# Antibody substitutions against a WapI family immunity protein

Our target is a WapI family immunity protein from Eubacteriales.

Target sequence: MKAVCEYNNNSIEIINFTHYAEDDIDGNPYNCTFTVKVVSNGFQGIAECECDYNGWMKFVDNLDKLYNFKINVVTLNDISYGSKVTFNLDNSGHIDISGVLYGEHAEQSLHFSFAADQTCLVNFIDELKIY

Starting antibody Fv, with heavy chain (HC) and light chain (LC) each numbered sequentially: VH: EVKLHQSGAELVNPGASVKISCKAPGYRSTRRIHEWVKQRPGHGLEWIGEINLEKQKANYNEKFKDKATFTADTSSNTAYMQLSSLTSDDSAVYYCAKHPHGYWGQGTTVTVSS VL: DIELTQSPSSMYASLGERVTITCKASQDVGENRNWFQQKPGKSPKTLIYHADVLRDGVPSRFSGSGSGQDYSLIISSLEFEDMGIYYCLQGFHRLKTFGGGTKLELK

The two are predicted to dock like this:
């Protein structure tokens, strides 16, 4: 699985999302895994990330609300290594995608920020909702 | 409360080795990191290290690198920690936990006879 | 390596009091910060992960606050069942570290 938001040779990509539904019964707060890939002005990073399923569903729902101008900030958090992606929407439909990716044990990092717009986000959201 | 299941208490002679097991409930993926923690009587918690079962990669606290060895059996979803060259300082309760400490085993008491 | 200094090492508090337990790190540990409670003879129990997220089933009187170098566990109104030992943990860097623990006793 692959969800991509690409704008002017910059991109964010979420791949390999897996929800371990058997872990829901055990109350495991780390029952989702995914990979985030960022390309920002020629710099690239790939981070392995984890979250709980409720946090994932809230992220997807909040992105949909952001797309519809109902909120203007959405953040995706990696609860294991602290990677973070923030989507910030202004009143004109311009989006800033910013954050930090960390490698395992913070041995590598990529701070990033790039512009996007509302039109690149719709396919990204639709691809996330297929899960 | 769901817990990881650890092997039973061990009473051992100095210089011996022990192997502690930690089994997750049935259907769990091997992609999870298992962590090991030491607690001496009347003392705090001390991180020994972790093993990523999917990558077969262990990461040890420097203090324990010559004391502990982690292995795993992916077919049974069981992690193991072997403690070697035991001394009285190794007498403690040893816990396993699933990364990042979502839940814990019941603990395994190791007593090294004097 | 990262040092965690947890304070106080022990304290007495009355029912209904606001309790604050602090963990100071020798460098910024980001948001991979956890809090645990341990009752006598029991395994540790996770209260808070990812800096300020309550684990399912943890009462809302518990909260996490602060920064990657100076962070706290707060119990807004102490209840009898909250007696025990509390530990902070950082897991941001290669070597994970527990704080020294805080024994919380009824006054």
């Amino acid at each position: 699985m692959k969800a991509v938001c690409e704008y002017n040779n910059n991109s964010i990509e979420i791949i390999n999302f897996t929800h371990y539904a058997e872990d829901d019964i055990d109350g495991n707060p780390y029952n989702c895994t995914f990979t985030v890939k960022v390309v920002s002005n020629g710099f690239q990073g790939i981070a392995e990330c984890e979250c709980d399923y409720n946090g994932w569903m809230k992220f997807v729902d909040n992105l949909d609300k952001l797309y519809n101008f109902k909120i203007n900030v959405v953040t995706l958090n990696d609860i294991s290594y602290g990677s973070k992606v923030t989507f910030n929407l202004d009143n004109s439909g311009h989006i800033d995608i910013s954050g930090v990716l960390y490698g395992e044990h913070a041995e590598q990092s990529l701070h990033f920020s790039f512009a996007a717009d509302q039109t690149c986000l719709v396919n990204f959201i639709d691809e996330l909702k297929i899960y | 409360e769901v817990k990881l299941h650890q092997s039973g208490a061990e009473l051992v002679n100095p210089g011996a080795s022990v192997k502690i097991s930690c089994k997750a409930p049935g259907y769990r993926s091997t992609r999870r990191i298992h962590e090991w923690v030491k607690q001496r009587p009347g003392h705090g918690l001390e991180w020994i290290g972790e093993i990523n079962l999917e990558k077969q990669k262990a990461n040890y606290n420097e203090k324990f690198k010559d004391k502990a060895t982690f292995t795993a059996d992916t077919s049974s979803n069981t992690a193991y920690m072997q403690l070697s060259s035991l001394t009285s300082d190794d007498s403690a309760v040893y816990y396993c936990a699933k990364h990042p400490h979502g839940y814990w085993g019941q603990g395994t008491t190791v007593t090294v006879s004097s | 390596d990262i040092e965690l200094t947890q304070s106080p090492s022990s304290m007495y508090a009355s029912l209904g009091e606001r309790v604050t337990i602090t963990c100071k790190a020798s460098q910024d540990v980001g948001e991979n910060r956890n809090w645990f409670q341990q009752k006598p003879g029991k395994s540790p129990k996770t209260l808070i992960y990812h800096a300020d997220v309550l684990r399912d089933g943890v009462p809302s009187r518990f909260s996490g606050s602060g920064s990657g170098q100076d962070y706290s566990l707060i119990i807004s109104s102490l209840e009898f069942e909250d007696m025990g030992i509390y530990y902070c943990l950082q897991g941001f860097h290669r070597l994970k570290t527990f704080g020294g623990g805080t024994k919380l006793e009824l006054k």

Nothing here is measured in a lab: every structure and every effect is a computed prediction.

## HC I33F + HC A58P + LC H93K

We begin with HC I33F + HC A58P + LC H93K, and predicted binding is stronger. HC Phe33 in CDR-H1 only grazes target Tyr81, as isoleucine did, and HC position 58 in CDR-H2 stays out of contact. LC Lys93 in CDR-L3 brushes target His105 and now Ala106. These faint contacts leave the gain unexplained, but the variant becomes our reference, the design we build on and compare against.

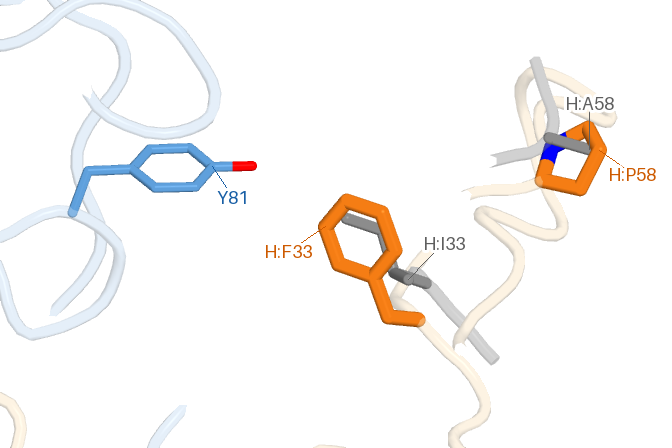
HC I33F + HC A58P with target Tyr81, showing old side chains in gray, new ones in orange and target residues in blue. Only one of the repeated predictions is pictured each time, with dashes for its possible hydrogen bonds; the text counts only contacts that most of the models share.

## HC R28S + LC Y49G

With HC R28S + LC Y49G, predicted binding weakens. In CDR-H1, HC Arg28 lies against target Ile25 and hydrogen-bonds to the Glu22 backbone; serine instead bonds through its own backbone to target Asp23. LC Tyr49, a framework residue, rests on target Pro29 and Ile79, and glycine gives that up. The pose shifts too. Lost packing is a plausible cause, though we cannot separate the substitutions.

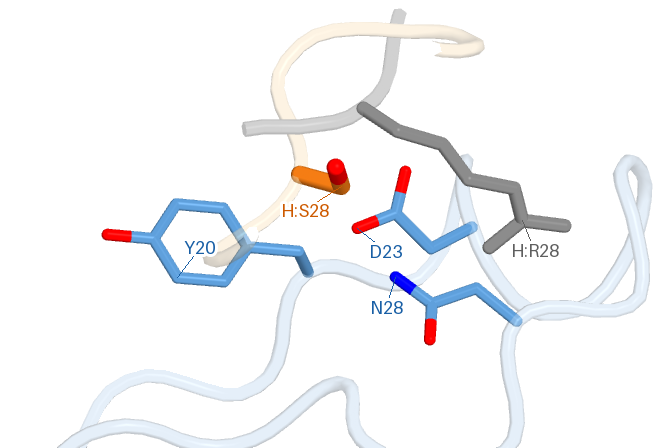
HC R28S with target Tyr20, Asp23 and Asn28, the old binder overlaid on the new pose.

## LC N32W

LC N32W, in CDR-L1, gives weaker predicted binding. The asparagine skims the target from Ile79 to Gly82, whereas tryptophan settles against target Tyr102 and Ala106. The antibody moves, and LC Glu31 loses its salt bridge to target Lys84. The large ring probably finds its new contacts at the expense of its neighbors.

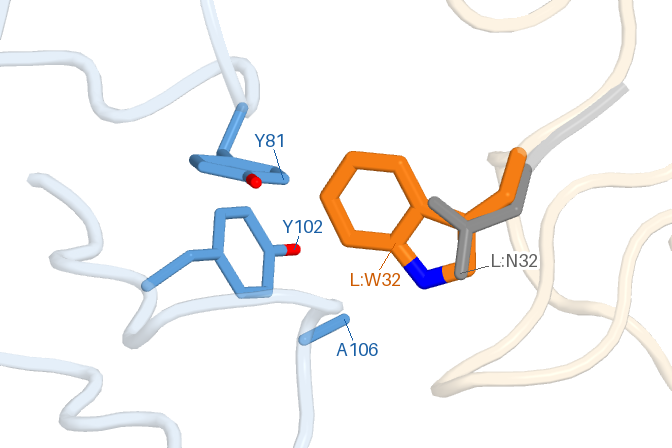
LC N32W with target Tyr81, Tyr102 and Ala106, the old binder overlaid on the new pose.

## HC S29Y + LC R94F

Next comes HC S29Y + LC R94F, for which predicted binding is weaker. HC position 29 in CDR-H1 has no lasting contact either way. In CDR-L3, LC Arg94 leans on target His105 and forms a salt bridge with Glu107. Phenylalanine keeps only the packing, so losing a polar partner for this loop may be the cost.

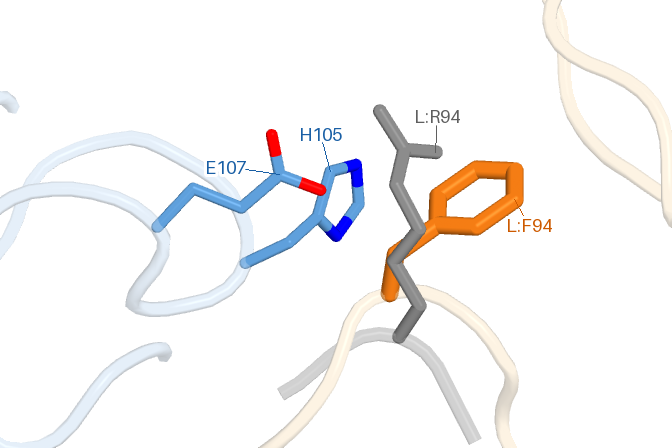
LC R94F with target His105 and Glu107.

## LC K93R

LC K93R keeps the positive charge, yet predicted binding is weaker. Both side chains make only glancing contact with target His105 and Ala106, so the contacts do not tell us why. We keep lysine.

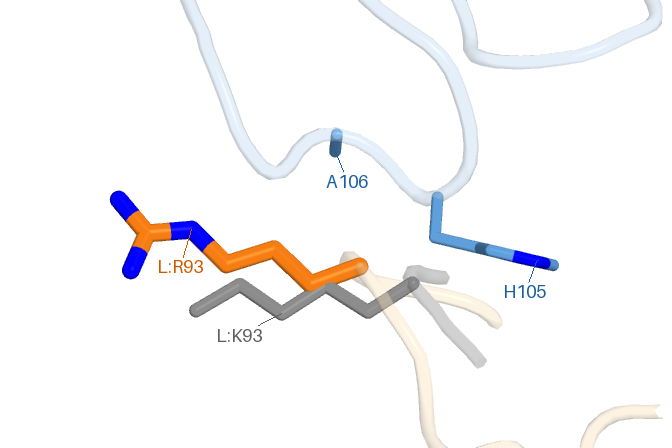
LC K93R with target His105 and Ala106.

## LC V53L + LC R94Q

LC V53L + LC R94Q strengthens predicted binding. LC Leu53 in CDR-L2 just reaches target Asp52, which valine does not. LC Gln94 gives up arginine's salt bridge to target Glu107, but hydrogen-bonds to the backbone of target Tyr81, Gly103 and His105 and packs against Tyr81 and His105. An amide can both donate and accept hydrogen bonds, which suits exposed backbone and may explain the pair's gain. This is our new reference.

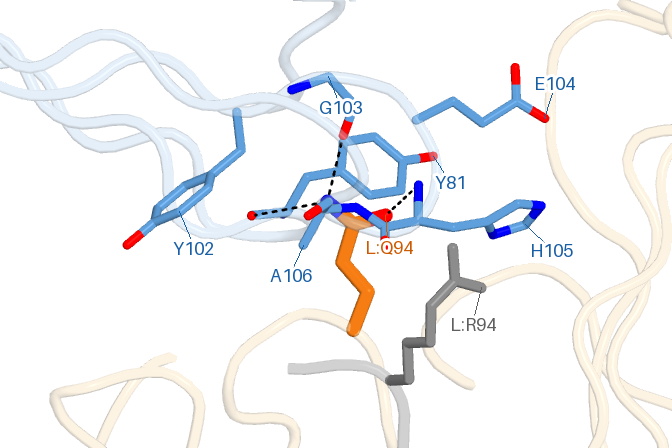
LC R94Q with target Tyr81 and Tyr102 through Ala106, the old binder overlaid on the new pose.

## LC G30D + LC G91H

Predicted binding is stronger with LC G30D + LC G91H. Neither glycine has a steady contact. Now LC Asp30 in CDR-L1 forms a salt bridge with target Lys84, while LC His91 in CDR-L3 sits against target Ser80 and hydrogen-bonds to its backbone. Either could help, since each supplies a complementary group where there was no side chain. Both join the reference.

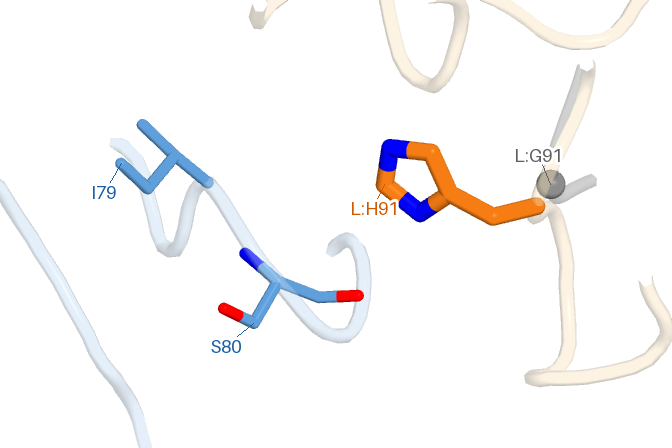
LC G91H with target Ile79 and Ser80.

## HC N59G

HC N59G, in CDR-H2, leaves predicted binding about the same. Asparagine packs and hydrogen-bonds with target His105, while glycine hardly reaches it. That bond seems dispensable, perhaps because other antibody residues also hold His105. The reference keeps asparagine.

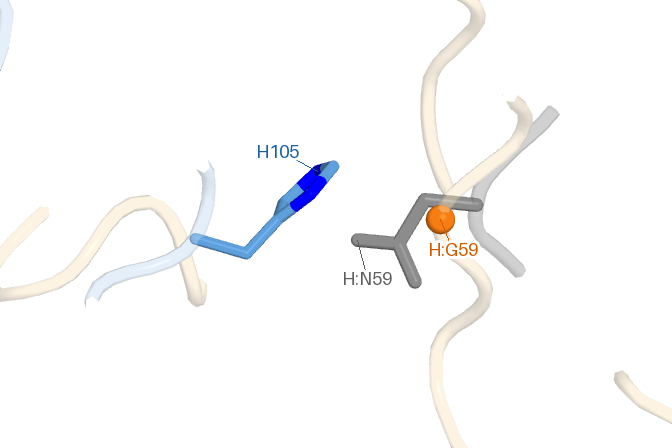
HC N59G with target His105.

## HC E50H

For HC E50H, also in CDR-H2, predicted binding is stronger. Glutamate and histidine both hydrogen-bond to target His105, so look at the charge. In the starting design, HC Glu50 lies close to target Glu104, and a mostly neutral histidine may ease that repulsion while keeping the bond. We carry HC His50 forward.

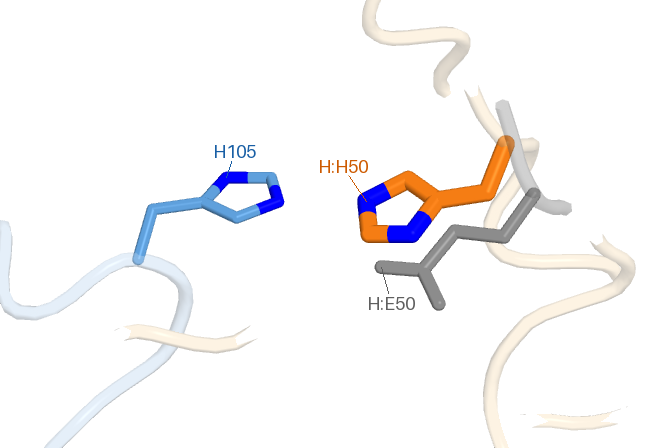
HC E50H with target His105.

## HC S29E + HC R31L + HC R32N

HC S29E + HC R31L + HC R32N, all in CDR-H1, yields weaker predicted binding. HC position 29 loses its packing on target Tyr20, position 31 its light touch on target Glu50, and position 32 most of its contact with target Tyr81. The loop also becomes more negative beside an acidic surface. Either effect could be responsible.

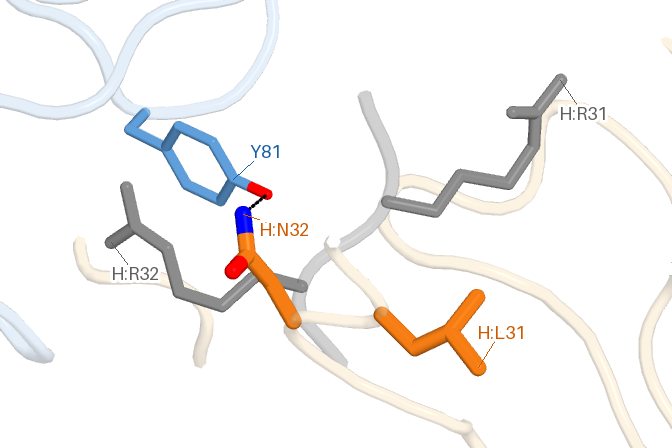
HC R31L + HC R32N with target Tyr81, the old binder overlaid on the new pose.

## HC R32S + LC N32V

With HC R32S + LC N32V, predicted binding is much weaker. HC Arg32 lies against target Tyr81, while the short serine only grazes Tyr81 and Glu50. LC Val32, like asparagine, makes faint contacts around target Gly82. Elsewhere, HC His99 loses its hydrogen bond to the target Ser80 backbone. The pair may loosen the hold on this whole loop.

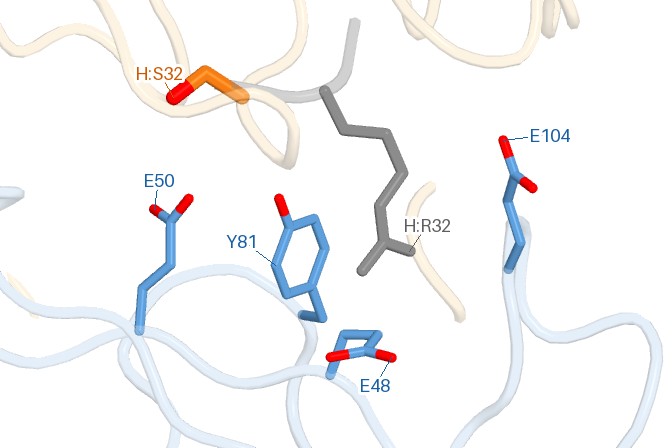
HC R32S with target Glu48, Glu50, Tyr81 and Glu104.

## HC N59Q + LC L53H

HC N59Q + LC L53H makes predicted binding weaker. In this reference HC Asn59 only packs on target His105, and glutamine adds a hydrogen bond. LC His53 brushes target Asp52 just as leucine does. These contacts do not explain the decline, although elsewhere HC Arg32 trades target Tyr81 for Asp23 and Tyr30, and LC Arg55 loses its bond to the target Asp26 backbone.

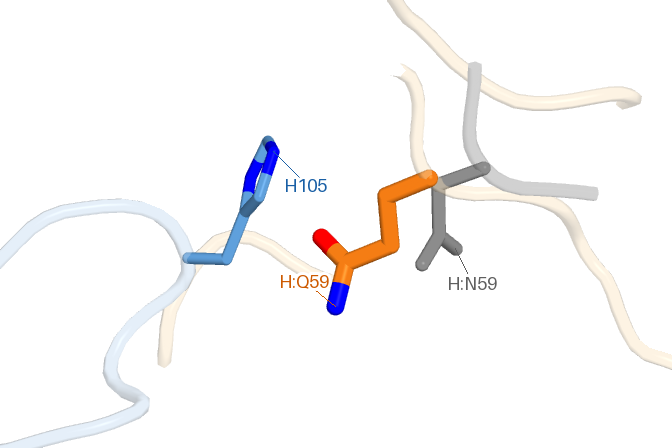
HC N59Q with target His105.

## HC P100V + LC Y49E

Under HC P100V + LC Y49E, predicted binding becomes far weaker. HC Pro100 in CDR-H3 nestles against target Tyr30 and Ser80, and valine holds neither. LC Tyr49 covers target Pro29, Asp52 and Ile79, whereas glutamate offers only a hydrogen bond to target Tyr30. Putting a charge by a partly hydrophobic, partly acidic patch probably hurts, as may losing proline's rigidity.

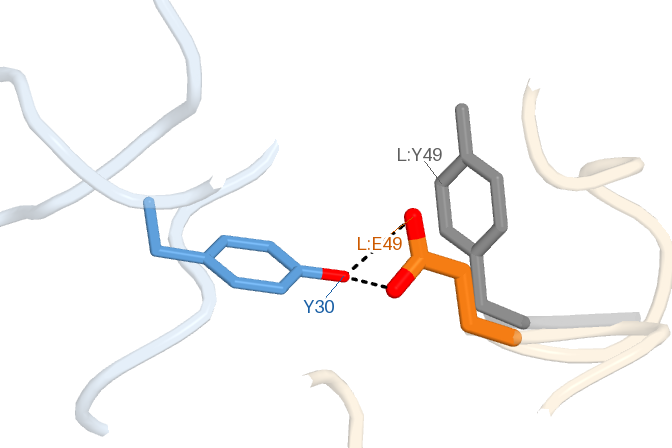
LC Y49E with target Tyr30, the old binder overlaid on the new pose.

## HC T30D + LC Q94F

Predicted binding is far weaker for HC T30D + LC Q94F. In CDR-H1, HC Thr30 packs against target Tyr30, and aspartate loses that contact. LC Phe94 spreads over target Tyr81 and Gly103 through His105, but lacks glutamine's hydrogen bonds to the backbone. As with the earlier phenylalanine here, packing seems a poor replacement for polar contacts, though neither variant tests it alone.

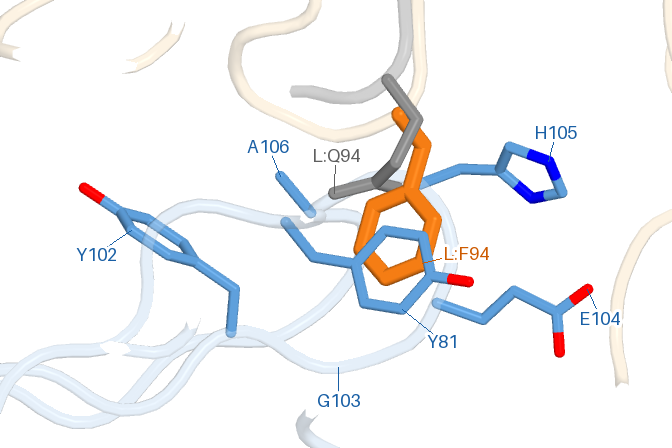
LC Q94F with target Tyr81 and Tyr102 through Ala106.

## HC R28Y + HC R31Y + HC P100Y

HC R28Y + HC R31Y + HC P100Y results in weaker predicted binding. HC Tyr28 firms up a faint contact with target Glu22, and HC Tyr31 grazes target Tyr30 instead of Glu50. HC Tyr100 keeps proline's partners, adds target Tyr81 and hydrogen-bonds to the Ser80 backbone, but HC His99 loses its own grip on Ser80. That exchange, or removing positive charge near an acidic target, may outweigh the added packing.

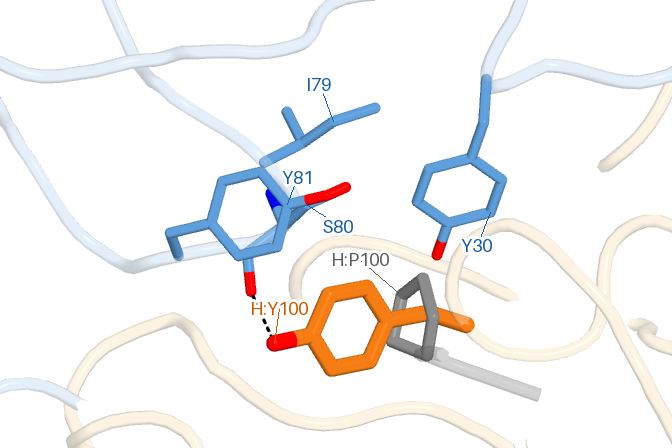
HC P100Y with target Tyr30, Ile79, Ser80 and Tyr81.

## HC L53I + LC D30G

When we make HC L53I + LC D30G, predicted binding is weaker. HC position 53 in CDR-H2 has no steady contact before or after. Returning LC position 30 to glycine removes its salt bridge with target Lys84, and LC Phe92 comes off target Tyr102. This supports a role for the aspartate, without isolating it.

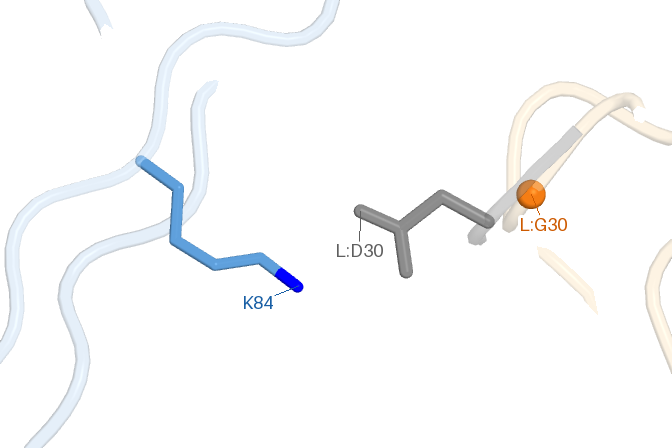
LC D30G with target Lys84.

## LC D56N + LC L95P

LC D56N + LC L95P leaves predicted binding much weaker. In CDR-L2, LC Asp56 rests on target Gly27, which asparagine scarcely touches. In CDR-L3, LC Leu95 packs against target His105 and proline does not; HC His50 also loses its hydrogen bond there. Proline may reshape the loop and disturb the His105 site, though the substitutions could share the blame.

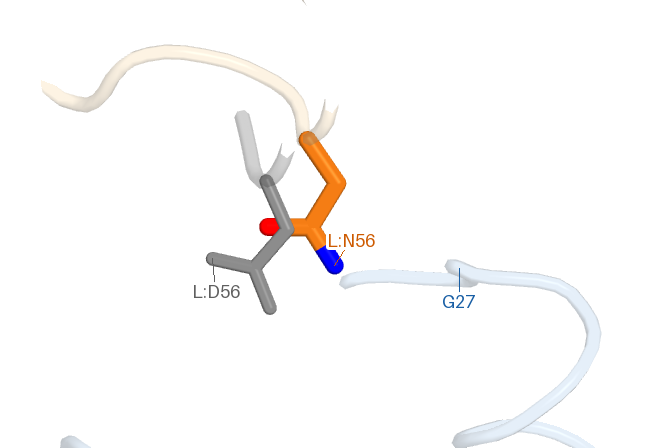
LC D56N with target Gly27.

## What this target wants

The best design carries HC I33F + HC E50H + HC A58P and LC G30D + LC V53L + LC G91H + LC H93K + LC R94Q. Its modelled interface is confident, and its predicted binding is far stronger than at the start.

Final sequence: VH: EVKLHQSGAELVNPGASVKISCKAPGYRSTRRFHEWVKQRPGHGLEWIGHINLEKQKPNYNEKFKDKATFTADTSSNTAYMQLSSLTSDDSAVYYCAKHPHGYWGQGTTVTVSS VL: DIELTQSPSSMYASLGERVTITCKASQDVDENRNWFQQKPGKSPKTLIYHADLLRDGVPSRFSGSGSGQDYSLIISSLEFEDMGIYYCLQHFKQLKTFGGGTKLELK

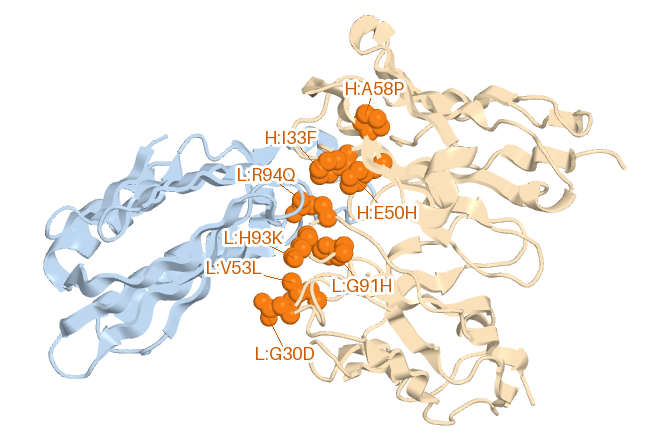
The final complex, with the target in pale blue, the binder in pale orange and side chains that differ from the start as orange spheres.

The predictions favor polar side chains that reach the backbone of the target's loops: LC His91 and HC His99 at Ser80, and LC Gln94 at Tyr81 and His105. Around target His105, they prefer histidine to glutamate at HC position 50 and lysine to arginine at LC position 93, with LC Leu95 providing packing. HC position 59 tolerates glycine.

They also favor acidic LC Asp30 and Glu31 facing target Lys84, the LC Tyr49 ring over target Pro29 and Ile79, HC Pro100 against target Tyr30 and Ser80, and the long HC Arg32 beside target Tyr81. Much of this evidence comes from combined substitutions, so individual roles remain inferences.

What they disfavor is tryptophan at LC position 32 and variants that put phenylalanine at LC position 94, proline at LC position 95, or acidic groups at LC position 49 or HC positions 29 and 30. Against this target, a new contact often fails to strengthen predicted binding when established ones are lost along the way.